# Interface mutations in a minibinder against a Saprospiraceae cytochrome c

The target was a class I cytochrome c from Saprospiraceae.

Target sequence: MRPIFLLSFLLLGLFACEQPNAYGDGAMLYEKHCANCHGDQGEGLEELIPPLAQADALMQAGTAAACWVRYGLHGPILVNGQEFDNEMPENKALSAVEITNVLNYVRNSWGNKGEFLQLDQVQEQLLNCQK

Starting binder sequence: SEEEILRLVDRALDFFLPQVPGDDEPGEDDDEIEAAAEAVIDRAERSPKATPRLLVKAQVRFVKRLLRRGRLSRALVRRLFRLFRRRLRAFMRR

The two are predicted to dock like this:
């Protein structure tokens, strides 16, 4: 009787873990708006489109990456020691909430481990993008 | 060569058509999907490192993603590959 109860508790514990609610909206936004270029695993595309997976430039940028999402990225950028001169198009359809959600998703996906960006910090950044 | 690249595109079309179920009926959002394909092509072509082979790779990945999501019809596949051929010819003739 007791060994069966312990096994049942392990199975119930597995069902209690809800995958990945904190990033759910971000994952859907990524698939819809970003994955066509950056790939399903954030891998980028050869020398043309930089990776987001384990990408030093993304992780070092913090909230500044919100400006890249809203207004695009122009000119060269160094990512993991490799230069990319791929113009990232603007995306003015995404709200500050959506930008925050997608950034927190990519910053915590594919081996990335970034602190969550707060909405008010992203909103403040978006008011001060250098365009 | 241009002929080699266009043959590669045609082989990719032949690879995808049998994997797409159903008939030649267009879908409701085919225009939106084609616009998304053009956006990917536009971004890839702007890189100074773009080559015809890398552009084909971007195009094939776009179609693979649609296939995985169940968003392809045979009409859409033919439509996308007409776009791909046109854009590749234009790129190679610059």
């Amino acid at each position: 009787m007791r060994p069966i109860f312990l096994l049942s508790f392990l199975l119930l514990g597995l069902f209690a873990c809800e995958q990945p609610n904190a990033y759910g909206d971000g994952a859907m936004l990524y698939e819809k708006h970003c994955a066509n270029c950056h790939g399903d695993q954030g891998e980028g595309l050869e020398e043309l489109i930089p990776p987001l997976a384990q990408a030093d430039a993304l992780m070092q940028a913090g909230t500044a990456a919100a400006c890249w999402v809203r207004y695009g990225l122009h000119g060269p950028i160094l990512v993991n020691g490799q230069e990319f001169d791929n113009e990232m198009p603007e995306n003015k359809a995404l709200s500050a909430v959506e930008i925050t959600n997608v950034l927190n998703y990519v910053r915590n996906s594919w081996g990335n481990k970034g602190e969550f960006l707060q909405l008010d910090q992203v909103q403040e950044q978006l008011l001060n993008c250098q365009k | 060569s241009e002929e080699e690249i266009l043959r590669l595109v045609d082989r990719a079309l032949d690879f995808f058509l049998p994997q797409v179920p159903g008939d030649d009926e267009p879908g409701e959002d085919d225009d939106e999907i084609e616009a998304a394909a053009e956006a990917v092509i536009d971004r890839a072509e702007r890189s100074p490192k773009a080559t015809p082979r890398l552009l084909v790779k971007a195009q094939v990945r776009f179609v693979k993603r649609l296939l995985r999501r169940g968003r392809l019809s045979r009409a859409l596949v033919r439509r996308l590959f007409r776009l791909f051929r046109r854009r590749l010819r234009a790129f190679m003739r610059r």

All structures and effects on binding were computed rather than measured, and reflect how a structure prediction model judged each interface.

## 1. Position 61

The first mutation, R to P at position 61 in binder helix 3, is expected to hurt binding. The arginine had formed a salt bridge with target E43 and hydrogen bonds to the backbone of target C37 and G44. With proline, the binder could not be placed reliably, probably because proline cannot supply these bonds and tends to disrupt helices.

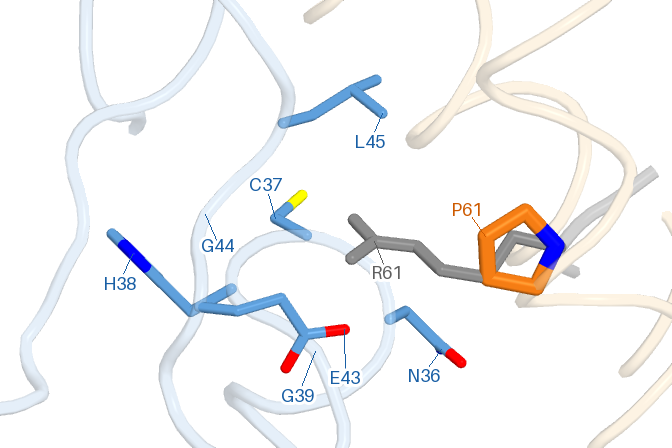
R to P at position 61, overlaid on the earlier pose, with the old side chain gray, the new one orange and target residues, including C37, E43 and G44, blue. Only one of the repeated predictions is pictured each time, with dashes for its possible hydrogen bonds; the description keeps to bonds found in a majority of the models.

## 2. Positions 40 and 44

Combining V to L at position 40 with A to V at position 44, both in helix 2, is expected to hurt. Binder V40 had rested against target N36, while A44 had grazed target L48. The variant had no dependable binding geometry. Added bulk may have crowded the interface, but neither mutation could be singled out, and the starting design was retained.

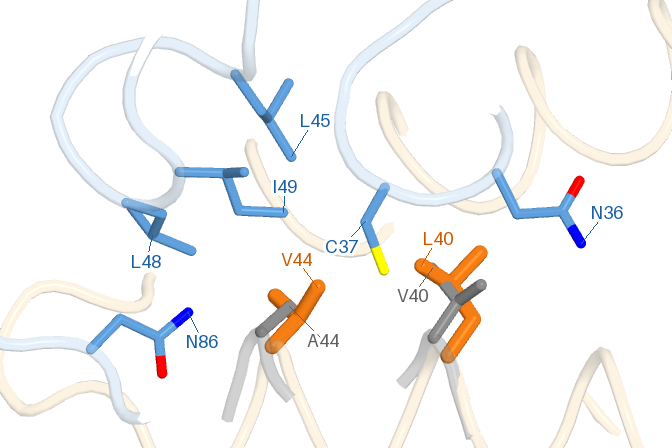
V to L at position 40 and A to V at position 44, near target N36, L48 and I49.

## 3. Position 43

R to F at position 43, in helix 2, is expected to help, and this variant became the best design so far. Arginine had contacted target C37, I49, N86 and M88, with hydrogen bonds to H38 and N86. Phenylalanine gave up those bonds and lay against target I49, N86, E87, M88 and P89, suggesting that this partly nonpolar patch suited a hydrophobic group. Binder S47 also switched from target L48 to N86, and binder R61 lost contact with target L45.

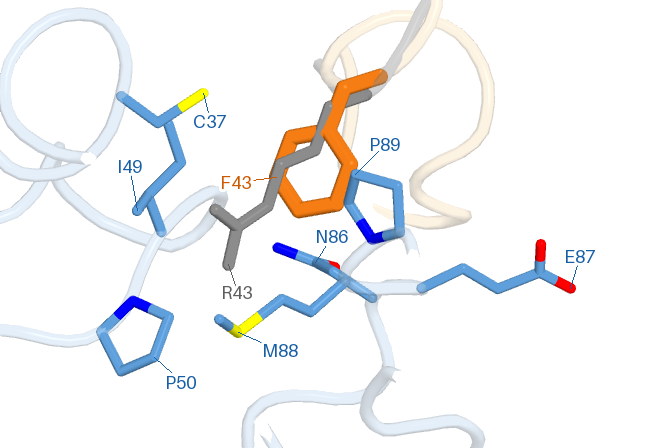
R to F at position 43, with target I49, N86, M88 and P89.

## 4. Positions 43 and 65

Together, F to L at position 43 and R to L at position 65 are expected to help, and both were carried forward. Binder L43 kept contact with target I49, N86 and P89 and made a backbone hydrogen bond to N86. In helix 3, R65 had formed a hydrogen bond to target N36 and a salt bridge with D40, whereas leucine simply nestled against N36, G39 and D40. Binder R69 gained a hydrogen bond to target N36, possibly compensating. Neither mutation could be credited separately.

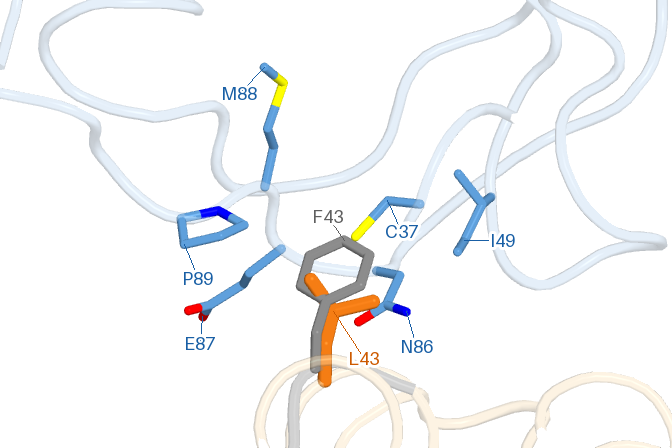
F to L at position 43, with target I49, N86 and P89.

## 5. Positions 36 and 69

A to L at position 36 with R to Y at position 69 is expected to hurt greatly. In helix 2, A36 had only brushed target N36. In helix 3, R69 had formed salt bridges with target E31 and D40 and a hydrogen bond to N36. No reliable complex emerged, which could reflect lost charge pairing, crowding by leucine or both.

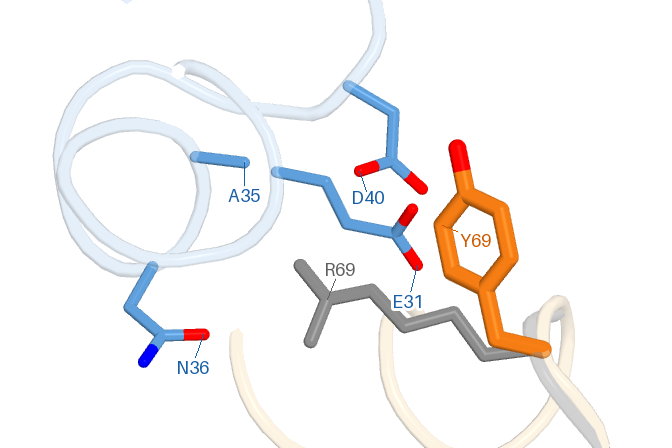
R to Y at position 69, overlaid on the earlier pose beside target E31, N36 and D40.

## 6. Positions 47 and 49

A variant carrying S to Y at position 47 and K to I at position 49, in the loop between helices 2 and 3, is expected to hurt binding severely. Binder S47 had touched target N86, while K49 had lain along target E47 and hydrogen-bonded to the backbone of E83. The binder's placement became uncertain, leaving the roles of the new side chains unresolved.

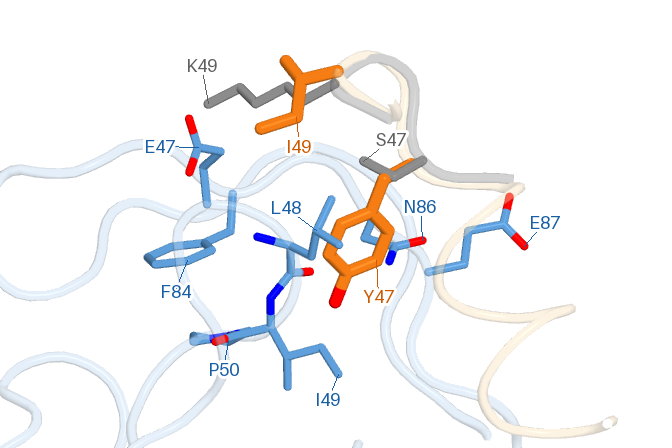
S to Y at position 47 and K to I at position 49, overlaid on the earlier pose near target E47 and N86.

## 7. Position 49

On its own, K to I at position 49 is expected to hurt greatly. Again no trustworthy arrangement was found, so this mutation was damaging even without the tyrosine. A branched, uncharged side chain was probably a poor substitute for lysine beside the acidic target residues E47 and E83.

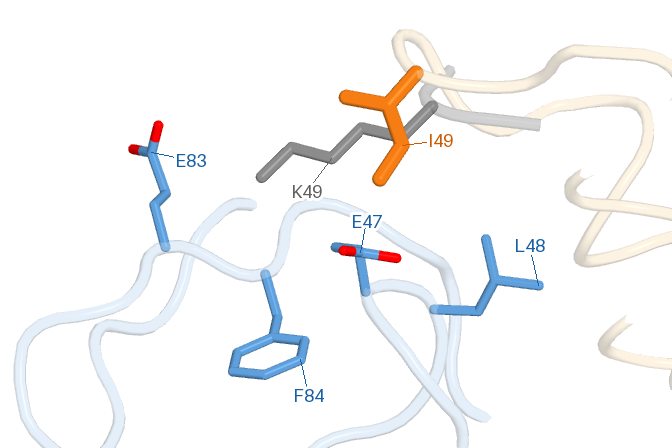
K to I at position 49, with target E47 and E83.

## 8. Positions 43 and 44

L to V at position 43 together with A to V at position 44 is expected to help, and the pair entered the best design so far. Binder V43 kept the backbone hydrogen bond to target N86 and the contact with P89, but no longer reached I49. Binder V44 settled against target L48 and I49, where alanine had only skimmed L48 and N86.

The adjacent valines appeared to share the nonpolar patch between them, although their contributions were not separated. V44 had also been present in variant 2, suggesting that its effect depended on its neighbors or that L40 had caused that setback.

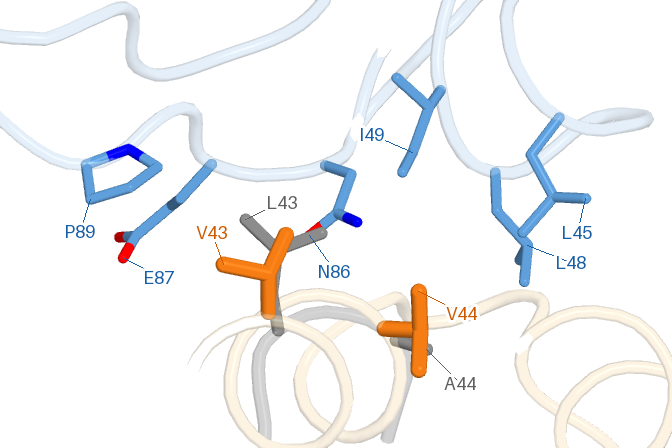
L to V at position 43 and A to V at position 44, with target L48, I49, N86 and P89.

## 9. Positions 49 and 61

Pairing K to D at position 49 with R to H at position 61 is expected to hurt substantially. Binder K49 had engaged target E47 and E83, and R61 had bonded to target C37, E43 and G44. The variant could not be positioned with confidence. Aspartate may have been repelled by the nearby glutamates, while the shorter, mostly neutral histidine was unlikely to replace arginine's salt bridge.

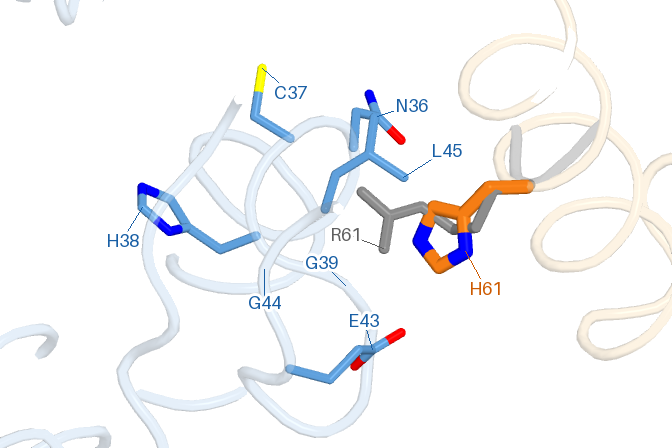
R to H at position 61, overlaid on the earlier pose near target C37, E43 and G44.

## 10. Position 43

V to M at position 43 is expected to hurt greatly. Methionine reached target C37 and I49 but lacked valine's contact with P89 and backbone hydrogen bond to N86. Binder V44 also lost touch with target I49. Size alone seemed an unlikely cause, since phenylalanine and leucine had been accommodated. Both of those had touched target P89, so losing that contact may have mattered more.

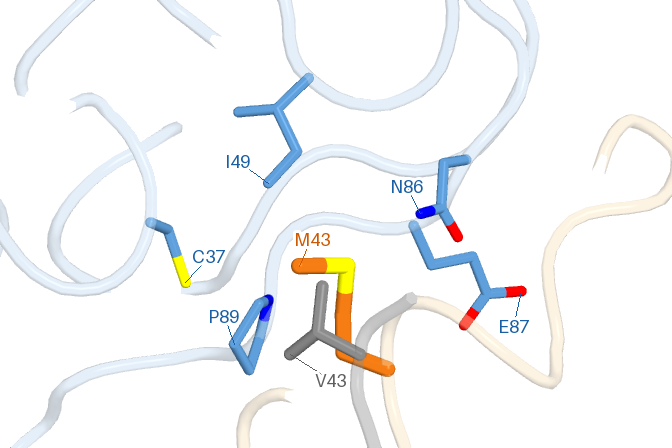
V to M at position 43, with target C37, I49, N86 and P89.

## 11. Positions 43 and 49

The combination of V to T at position 43 and K to R at position 49 is expected to hurt. Threonine, similar to valine in shape but more polar, kept the backbone hydrogen bond to target N86 and lost the contact with P89. Arginine stayed against target E47 and replaced the hydrogen bond to the E83 backbone with a salt bridge to that residue. Poorer nonpolar packing was a plausible cause, although this variant alone could not establish it.

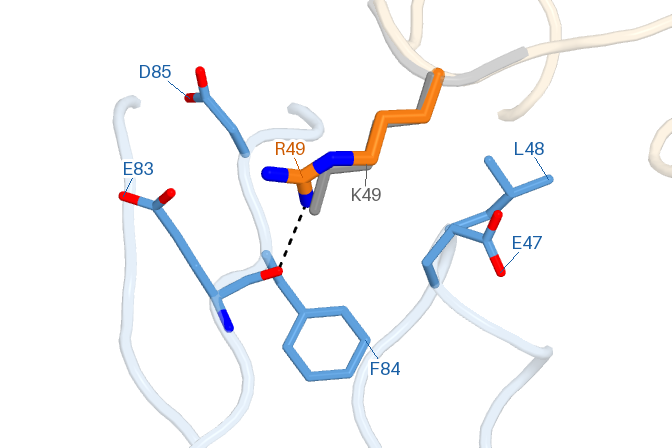
K to R at position 49, with target E47, E83 and D85.

## 12. Position 65

Shortening a helix 3 side chain, by L to V at position 65, is expected to hurt severely. Leucine had spanned target N36 and D40, whereas valine reached only D40. Binder R69 lost its hydrogen bond to target N36, and binder V44 and P48 parted from target I49 and D85, respectively. Leucine's extra reach may therefore have helped seat the wider interface.

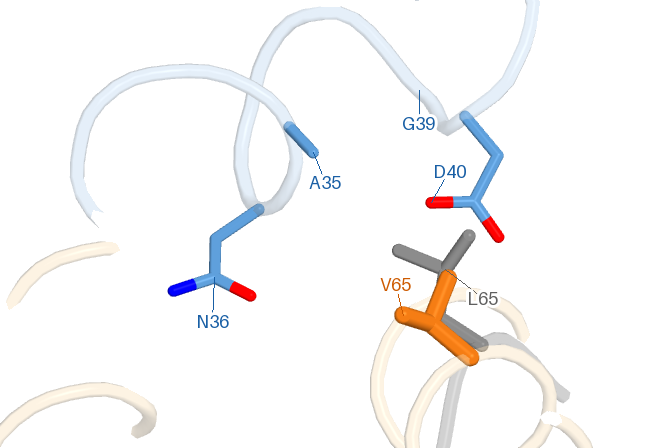
L to V at position 65, with target N36 and D40.

## 13. Position 44

V to E at position 44, in helix 2, is expected to hurt. Glutamate kept the contact with target L48 but not with I49, while binder V40 gained one with target C37. The likely cost was placing a charged group against nonpolar side chains on an already acidic target surface.

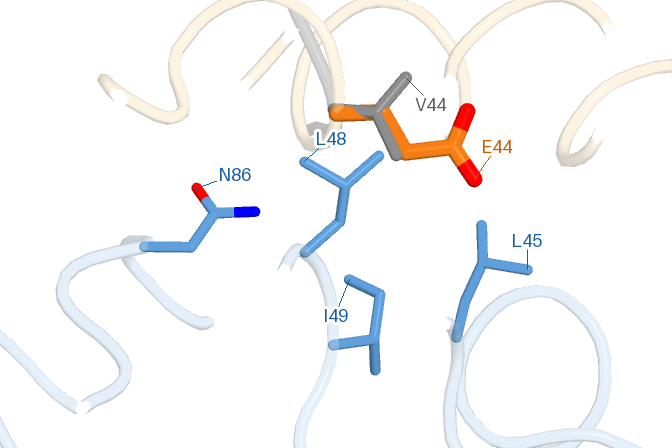
V to E at position 44, with target L48 and I49.

## 14. Positions 54 and 68

In helix 3, L to E at position 54 plus R to N at position 68 is expected to hurt greatly. Binder L54 had rested against target E46, E47 and L48, and R68 had formed a salt bridge with target D40. No dependable complex was obtained. Adding an acid beside glutamates and removing a positive partner for aspartate could each have contributed.

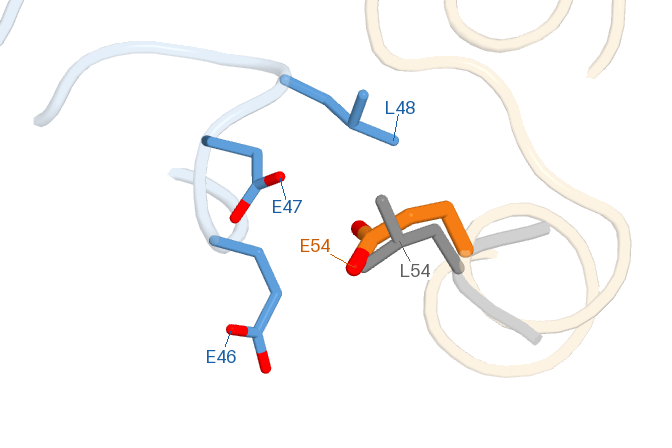
L to E at position 54, overlaid on the earlier pose beside target E46, E47 and L48.

## 15. Position 49

Taken alone, K to R at position 49 is expected to leave binding about the same, and lysine was retained. Arginine preserved the contact with target E47, but the hydrogen bond to the E83 backbone disappeared, as did the contact between binder V44 and target I49. Neither interaction therefore seemed essential, and a long, positive side chain appeared sufficient at position 49. This result also pointed to threonine as the likelier liability in variant 11.

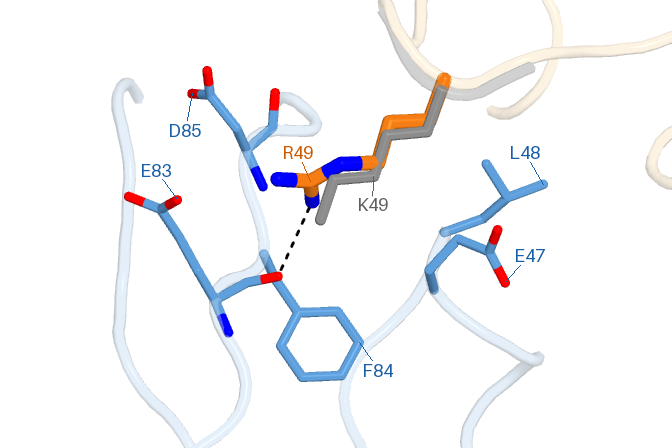
K to R at position 49, with target E47, L48 and E83.

## 16. Positions 40 and 61

V to N at position 40 combined with R to V at position 61 is expected to hurt severely. Binder V40 had contacted target N36, and R61 had reached target E43 and the backbone of C37 and G44. The variant's binding geometry was uncertain. A valine side chain could not reproduce arginine's polar bonds, though the asparagine may also have played a part.

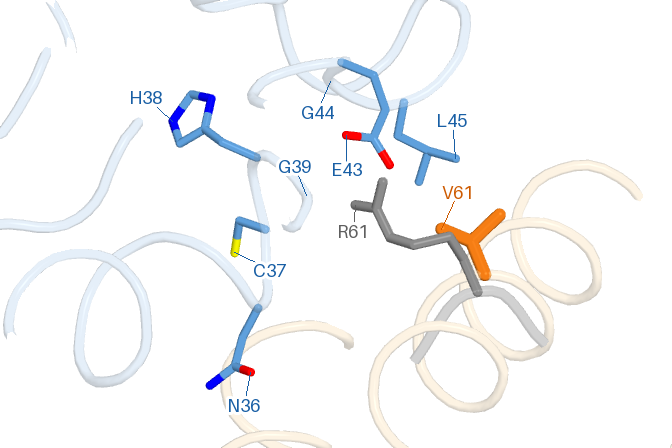
R to V at position 61, with target C37, E43 and G44.

## 17. Positions 57 and 65

Introducing K to L at position 57 and L to H at position 65, both in helix 3, is expected to hurt greatly. Binder L57 touched target L45 and E46 but lacked lysine's salt bridge to E46. Binder H65 met target G39 and D40 instead of N36 and D40. Binder V44, P48 and R69 lost the same interactions as in variant 12, hinting that removing L65 contributed alongside the lost charge.

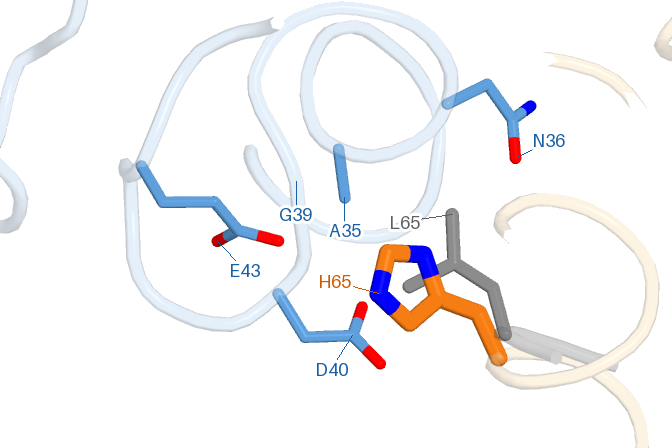
L to H at position 65, with target N36, G39 and D40.

## 18. Positions 40 and 58

V to K at position 40 alongside A to G at position 58 is expected to hurt substantially. Binder V40 had sat against target N36, and A58 had made only glancing contact with target L45. The prediction offered no reliable placement to explain the result. Lysine may have been too long for its site, or glycine may have loosened helix 3.

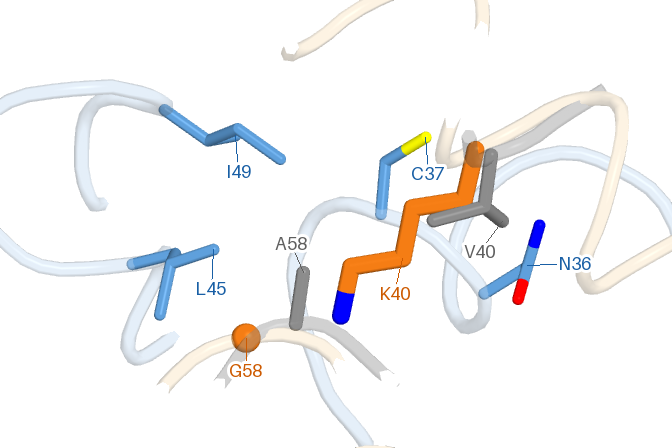
V to K at position 40 and A to G at position 58, with target N36 and L45.

## 19. Positions 68 and 69

R to M at position 68 with R to D at position 69 is expected to hurt greatly. The helix 3 arginines had supplied salt bridges to target D40 and, from position 69, to target E31. Methionine scarcely reached target D40, and aspartate put a negative charge near target E31. Binder V44, P48 and K49 also lost interactions. New contacts from binder K57, R61 and L65 to target L45, G39 and A35, respectively, apparently could not offset these losses.

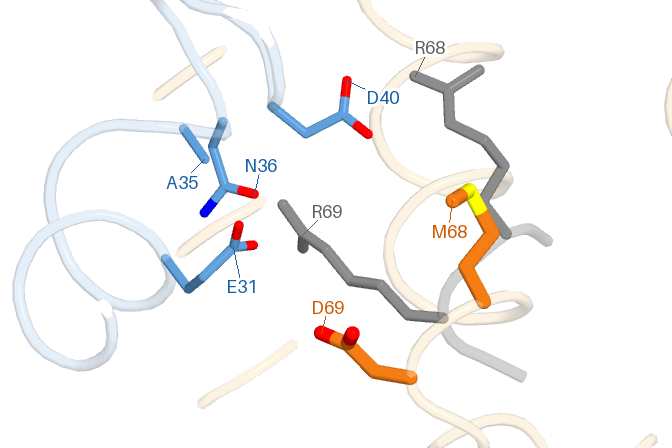
R to M at position 68 and R to D at position 69, with target E31, N36 and D40.

## The final design and what the target favored

Variant 8 was the best design overall. Its net mutations were R to V at position 43, A to V at position 44 and R to L at position 65. Together they are expected to help binding greatly relative to the start, and the interface was predicted with confidence.

Final binder sequence: SEEEILRLVDRALDFFLPQVPGDDEPGEDDDEIEAAAEAVIDVVERSPKATPRLLVKAQVRFVKLLLRRGRLSRALVRRLFRLFRRRLRAFMRR

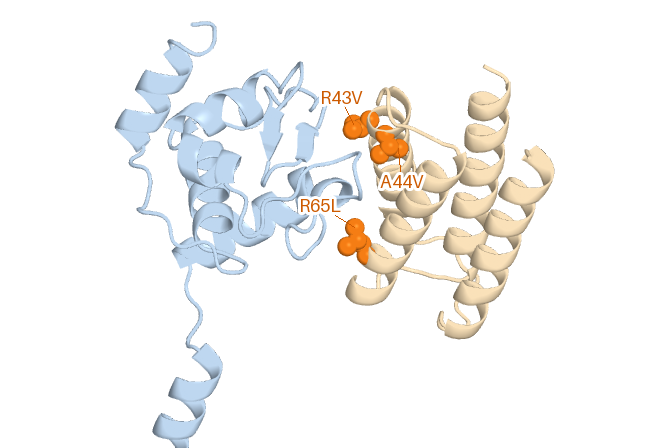
The final complex, with the target pale blue, the binder pale orange and side chains differing from the start as orange spheres.

The predictions favored positive side chains facing the target's acidic residues: binder K49 near target E47 and E83, K57 at target E46, R61 at target E43 and the nearby backbone, R68 at target D40, and R69 at target E31 and D40. Position 49 accepted lysine or arginine. Support for K57, R68 and R69 came only from paired mutations and was less direct.

Between these charges, the predictions favored nonpolar side chains of the right shape: valines at binder positions 43 and 44 against target P89, L48 and I49, and leucine at position 65 across target N36 and D40. Binder V40, L54 and F62 supplied further packing, though none was varied alone. The predictions argued against acidic residues at the interface, removal of the remaining positive charges, proline at position 61, methionine or probably threonine at position 43, and shortening L65 to valine.